Q: The target is a STAS domain-containing protein from Planctomycetia: MLNFTTSETGGVMIVSFEAVEEENLDWQFSRRDWLYKTIESREDGRFALDLTDVGYLASSEIGFLVTVKRRIDRRKGQLVLYGVAPYVLDIFRTMNLHKILEVADTRTAALARLRT

The starting design is a 94-residue minibinder: MGFTLADLIKELLKILAQYVPDEEMKEKLKEIEKALEKGDKKEAKEILEEAYEEIKKSKYKNYPKGLAKMMLDMLEAIIFLVEYMIEDEEEKKK

Structure prediction before any mutation:
Amino acid sequence: MLNFTTSETGGVMIVSFEAVEEENLDWQFSRRDWLYKTIESREDGRFALDLTDVGYLASSEIGFLVTVKRRIDRRKGQLVLYGVAPYVLDIFRTMNLHKILEVADTRTAALARLRT
Amino acid sequence: MGFTLADLIKELLKILAQYVPDEEMKEKLKEIEKALEKGDKKEAKEILEEAYEEIKKSKYKNYPKGLAKMMLDMLEAIIFLVEYMIEDEEEKKK
């Protein structure tokens, strides 16, 4: 699963992910629920997802990112991913998800896109 | 080549089926998979939305709260992906 930490810079919430082996479903649900509530509390929120430490995504983790995108969209927010490994980019492209999950080359590029 | 958006949806349905405690919901998931295999994305979406509303209406009566939230999250993702497939398919016809 994906654990995460959050920080804020220039009005953008950065969600930094890492892949972890956690089998406690209650903890997993509470982490995801917290993130969703945080997203939903922000009208027109700006989010950058940092995948630098994620070399592989399982199907359930891709599903999680899709739900995050949908929740942000419901609040008219913006989402940009960065630090995405080439393997993961190739998977996104093959699935035609790059139109849903916008990817920037760097943290700086991601933040620049989110300031519009 | 390789792993497609349909393959992702199928994997998400399999994962969802692992969490489902009742046979009625498992059967609904099979109906969704059959609809997608036939290419009937609109039928699949209708059944997915029925499943979503059924879990939500239960107000956790049939499922522990954490499990119900996870099932709703996964269904939300699958519905969004099916909607995206329908939209993408219509765009290609233009």

How does it sit?

A: Binder helix 1 lies against target S59, I62 and M95, while helix 4 runs from target F29 and Y36 past V66 and R70 to I100. Every structure and outcome here is a prediction, with no experiment behind it. Each variant is compared with the parent, the best design so far.

Q: Binder F3 touches target M95, and binder D73 hydrogen-bonds to target Y36 and pairs with R71. Tag the prediction for F3Y+D73W: better, worse or tie.

A: Worse. No reliable pose emerges. Tryptophan may crowd a polar site, though neither edit is tested alone.

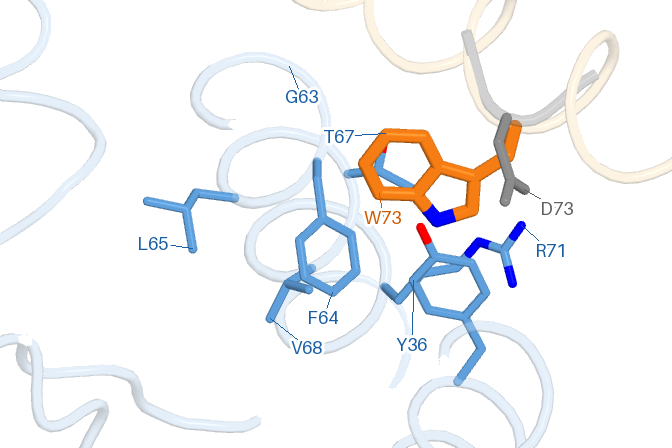
D73W on the parent's pose near target Y36, T67 and R71, with the old side chain gray, the new orange and target residues blue. These views use one predicted model apiece and draw its polar contacts as dashes; the text follows the consensus of the predictions, so the two can differ.

Q: Binder L5 grazes target M95 and L97, and binder L8 rests on target S59, I62 and M95. What does L5R+L8F do to predicted affinity?

A: Reduces it, and the placement is again uncertain. Arginine's charge may suit this greasy patch poorly.

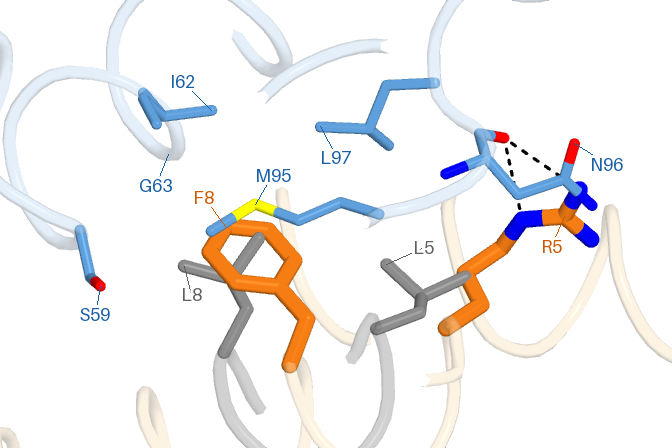
L5R and L8F near target I62, M95 and L97.

Q: Binder M74 has no stable contact. Estimate whether L5M+M74L, also replacing that grazing leucine, improves, impairs or maintains binding.

A: Likely improves, so this becomes the parent. M5 settles on target M95 and N96, and binder L8 reaches target L97, though binder Y84 loses its hydrogen bonds to target N96. Flexible methionine may fill the patch better, but L74 could contribute without touching it.

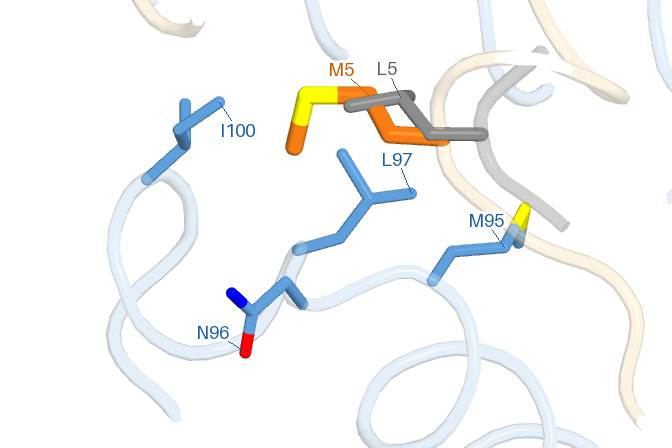
L5M beside target M95, N96 and L97.

Q: Binder F3 and L8 both lean on target M95. Indicate whether F3L+L8V raises, lowers or preserves predicted binding.

A: Lowers it sharply. Both still touch M95, but V8 misses target L97. The smaller side chains probably underfill the patch.

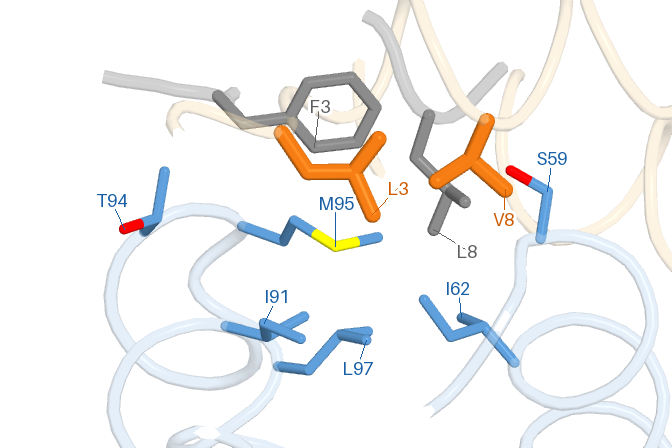
F3L and L8V near target I62, M95 and L97.

Q: Binder I47 makes no lasting contact, and binder D73 bonds to target Y36 and T67. Is I47E+D73T predicted to be better, worse or a tie?

A: Better, and both edits carry forward. T73 keeps those hydrogen bonds and packs against target F64 and T67, while binder L74 reaches target S60. Threonine's hydroxyl and methyl plausibly suit this partly polar site. E47 stays off the interface, its share unknown.

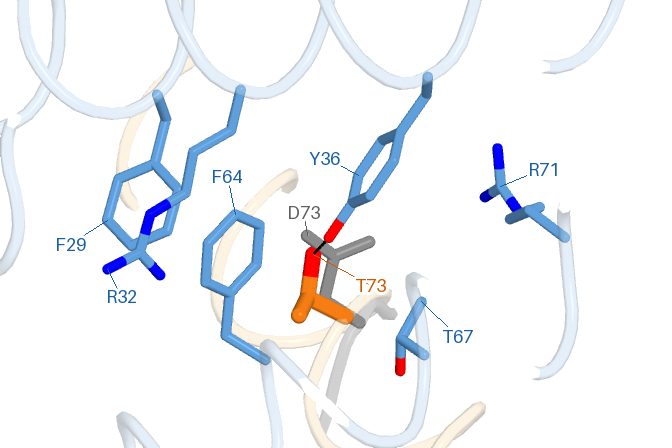
D73T among target Y36, F64 and T67.

Q: Binder T73 sits as described, and binder F80 covers target V66, K69, R70 and I100. What happens to modelled affinity with T73N+F80A?

A: It falls. N73 bonds to target Y36 but trades F64 and T67 for F29, and A80 touches only target R70. Less buried nonpolar surface is a likely cause.

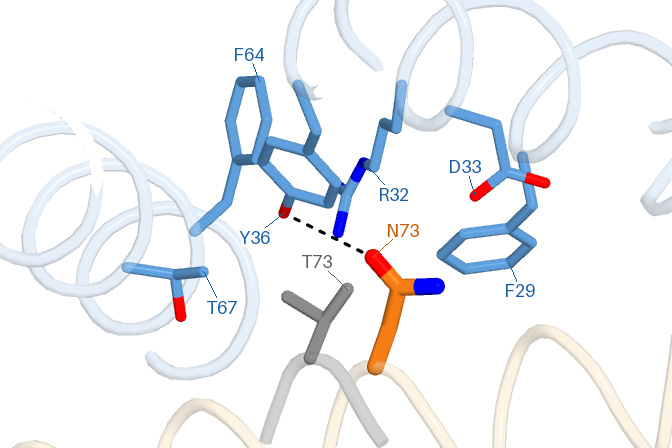
T73N near target F29, Y36, F64 and T67.

Q: Binder F3 contacts target M95, and binder L74 contacts target S60. Does F3Y+L74S likely improve, impair or maintain binding?

A: Likely impairs it greatly. Y3 keeps M95 and adds a hydrogen bond to target S59, but S74 loses contact, and binder T73 no longer bonds to target Y36. Serine may be too small and polar to support helix 4.

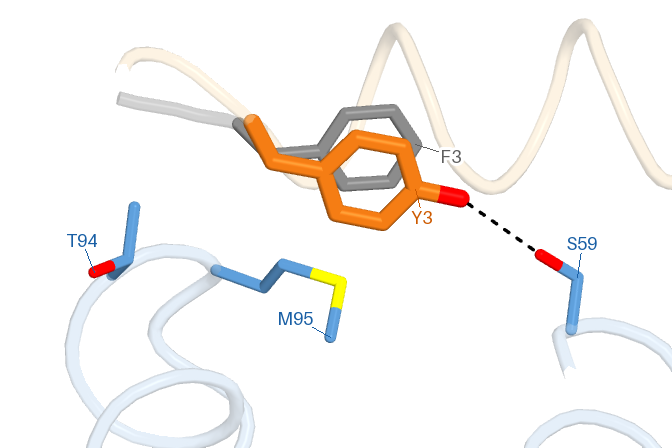
F3Y beside target S59, T94 and M95.

Q: Binder F3, M70 and L74 touch target M95, F29 and S60 respectively, and binder E76 forms salt bridges with target R70 and R71. Does F3V+M70Q+L74I+E76T raise, lower or preserve computed binding?

A: Lowers it by a wide margin. V3 and Q70 keep their partners, but I74 loses its own, and neutral T76 cannot form salt bridges. Either loss could matter.

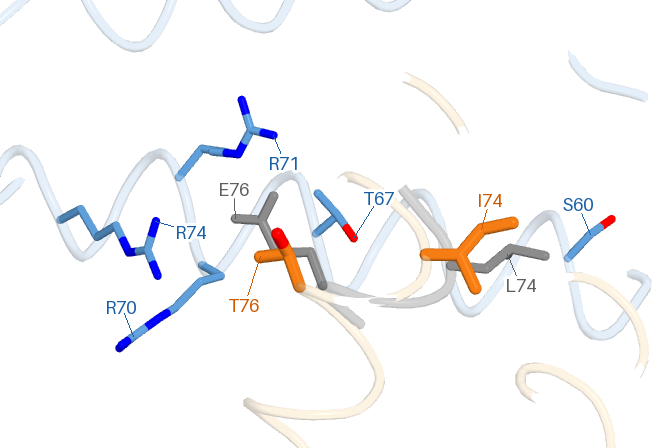
L74I and E76T near target S60, R70 and R71.

Q: Beside binder F3 on target M95, binder T4 brushes target T94 and M95. Tag the forecast for F3K+T4L: better, worse or tie.

A: Much worse, with no dependable pose. Lysine may be a poor neighbor for methionine, though L4 could also be responsible.

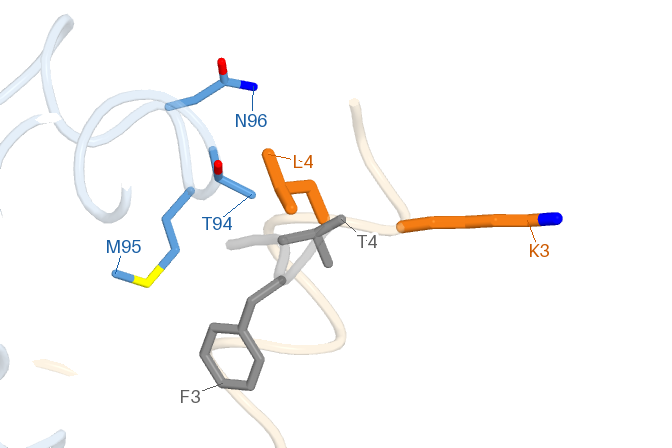
F3K and T4L on the parent's pose near target T94, M95 and N96.

Q: Binder K65 has no regular partner, while binder E76 pairs with target R70 and R71. What does K65R+E76L do to expected affinity?

A: Reduces it greatly, leaving the binding position unsettled. Removing an acid beside the arginines while keeping a positive charge at binder position 65 may weaken the attraction.

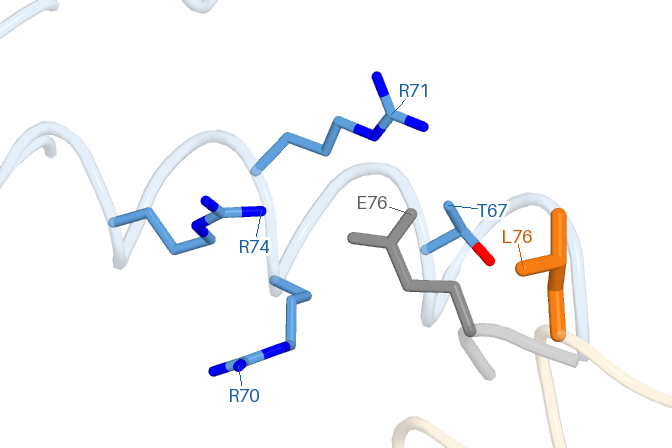
E76L near target T67, R70, R71 and R74.

Q: Neither binder Y19 nor P64 consistently touches the target. Estimate whether Y19R+P64T improves, impairs or maintains binding.

A: Likely improves, giving a new parent. Neither new residue holds a contact. Binder E83 gains a salt bridge to target R70 while helix 1 sheds some packing, so the contacts offer no clear explanation.

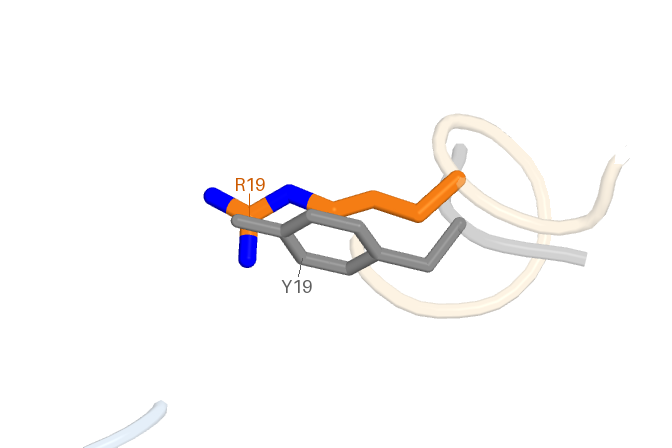
Y19R, with no target residue close enough to draw.

Q: Binder E76 bridges target R70 and R71, and binder A77 nestles against target G63 and V66. Indicate whether E76D+A77E raises, lowers or preserves predicted binding.

A: Lowers it steeply, and the pose shifts. D76 keeps only target R71, while E77 engages target R32, Y36 and T67. Glutamate probably cannot fit where alanine sat, and its new salt bridge does not compensate.

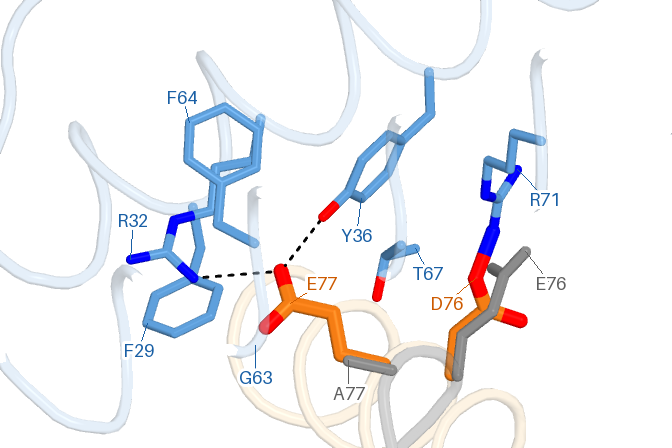
E76D and A77E near target R32, Y36 and R71, with the old binder laid onto the new pose.

Q: Binder M1 has no steady partner, binder K69 and M70 touch target F29, and binder F80 covers target V66, K69, R70 and I100. Is M1H+K69F+M70F+F80Y predicted better, worse or tied?

A: Better, and all the edits join the parent. F69 spreads across target F29, R32, D33 and Y36, and F70 meets target L25 and S60. Y80 keeps the old packing and hydrogen-bonds to target D73, while H1 just grazes target T94. Broader aromatic coverage may help, but no edit is isolated.

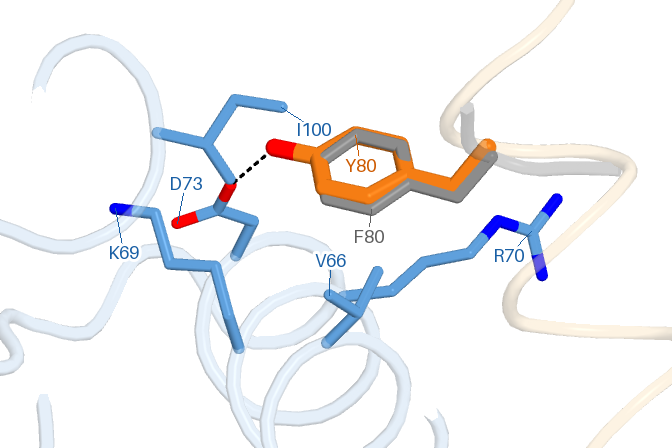
F80Y among target V66, K69, R70, D73 and I100.

Q: Binder G2 skims target T94, and binder K65 now rests on target F29. What does G2P+K65P do to predicted affinity?

A: Leaves it about the same, so the parent stays. The prolines keep those contacts, suggesting that these spots tolerate a stiffer backbone.

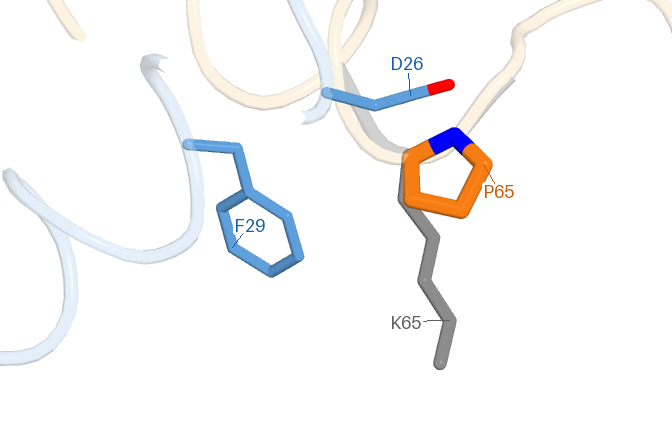
K65P near target D26 and F29.

Q: Binder F3 and L8 sit on the target's M95 patch, binder F69 spans target F29 to Y36, and binder Y84 touches target K99 and I100. Estimate the effect of F3I+L8F+F69G+Y84V on binding.

A: Likely maintains it, and the parent is unchanged. F8 keeps leucine's partners, I3 loses contact, G69 barely reaches target F29, and V84 keeps only target I100. A new backbone hydrogen bond from binder M5 to target M95 and a restored salt bridge from binder E83 to target R70 may offset the losses.

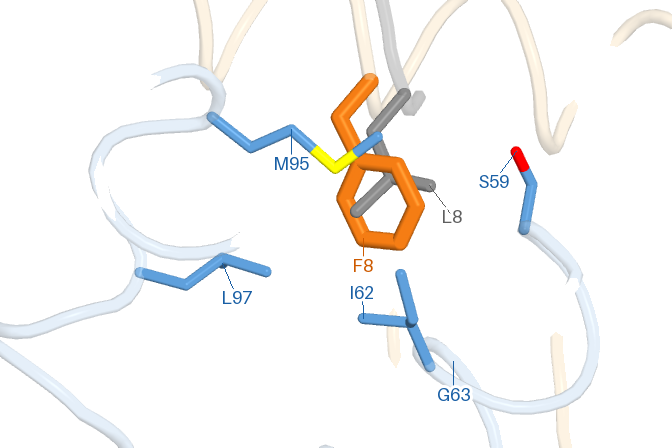
L8F among target S59, I62, M95 and L97.

Q: Binder E11 grazes target S59, binder K65 and F69 share target F29, and binder E76 pairs with target R70 and R71. Does E11R+K65L+F69Y+E76L raise, lower or preserve modelled binding?

A: Lowers it. R11 packs against target S59 and L65 keeps F29. Y69 bonds to target D33 but leaves R32 and Y36. L76 keeps the packing without the salt bridges, plausibly the main cost.

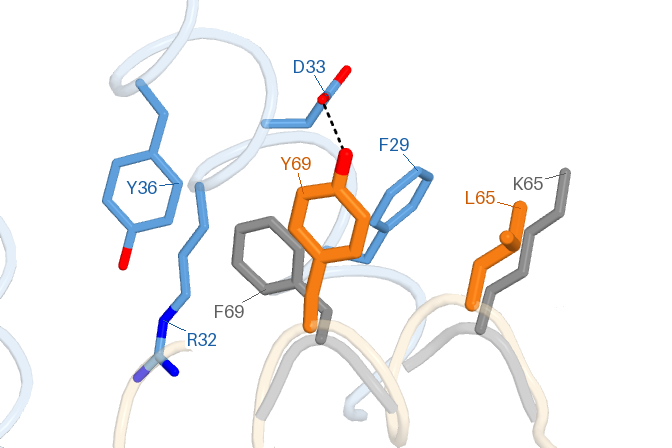
K65L and F69Y near target F29, R32, D33 and Y36.

Q: Binder K65 lies on target F29, and binder L74 on target S60 and G63. Tag the prediction for K65R+L74H: better, worse or tie.

A: Worse. R65 keeps F29 and H74 hydrogen-bonds to S60, but binder T73 loses its bond to target Y36 and its packing on F64. The polar ring may disturb this close fit.

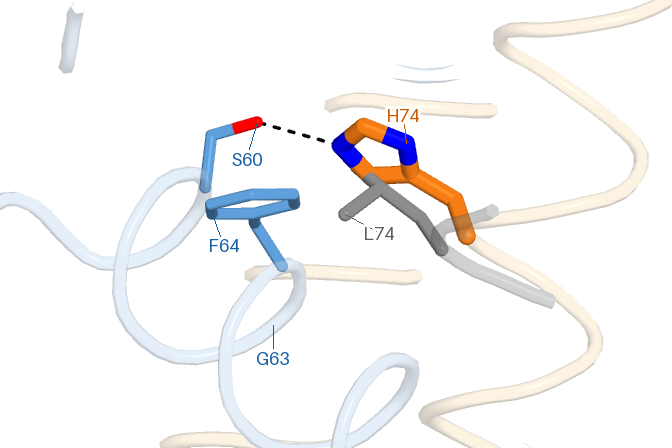
L74H beside target S60, G63 and F64.

Q: Which design comes out best overall?

A: The one carrying M1H+L5M+Y19R+I47E+P64T+K69F+M70F+D73T+M74L+F80Y, predicted to be far better than the start, with a confidently modelled interface: HGFTMADLIKELLKILAQRVPDEEMKEKLKEIEKALEKGDKKEAKEELEEAYEEIKKSKYKNYTKGLAFFMLTLLEAIIYLVEYMIEDEEEKKK

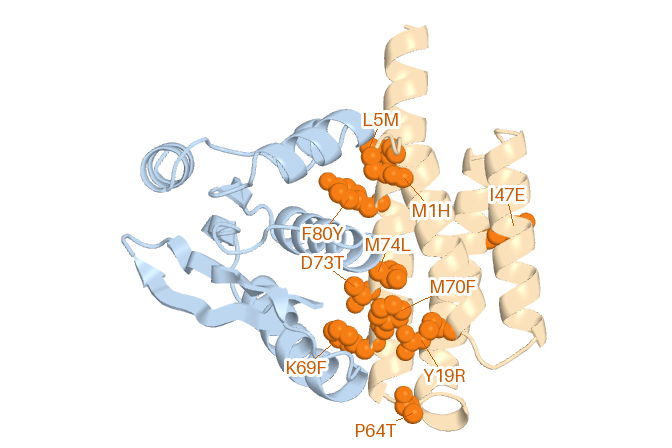
The final complex, with the target pale blue, the binder pale orange and side chains that differ from the start as orange spheres.

Q: What does this target want from a binder?

A: The predictions favor sizeable nonpolar side chains at binder positions 3, 5 and 8, around target I62, M95 and L97. On helix 4 they favor threonine at 73 for target Y36 and F64, leucine at 74 and small alanine at 77 by target G63, and glutamate at 76 for target R70 and R71. Aromatics suit binder 69, 70 and 80, although the ring at 69 can go in a variant that ties.

The predictions argue against charge on the M95 patch, shrinking binder 8 or 80, polar replacements at 74, a large side chain at 73 or 77, and losing the glutamate at 76. Because the edits come in groups, each preference is an inference.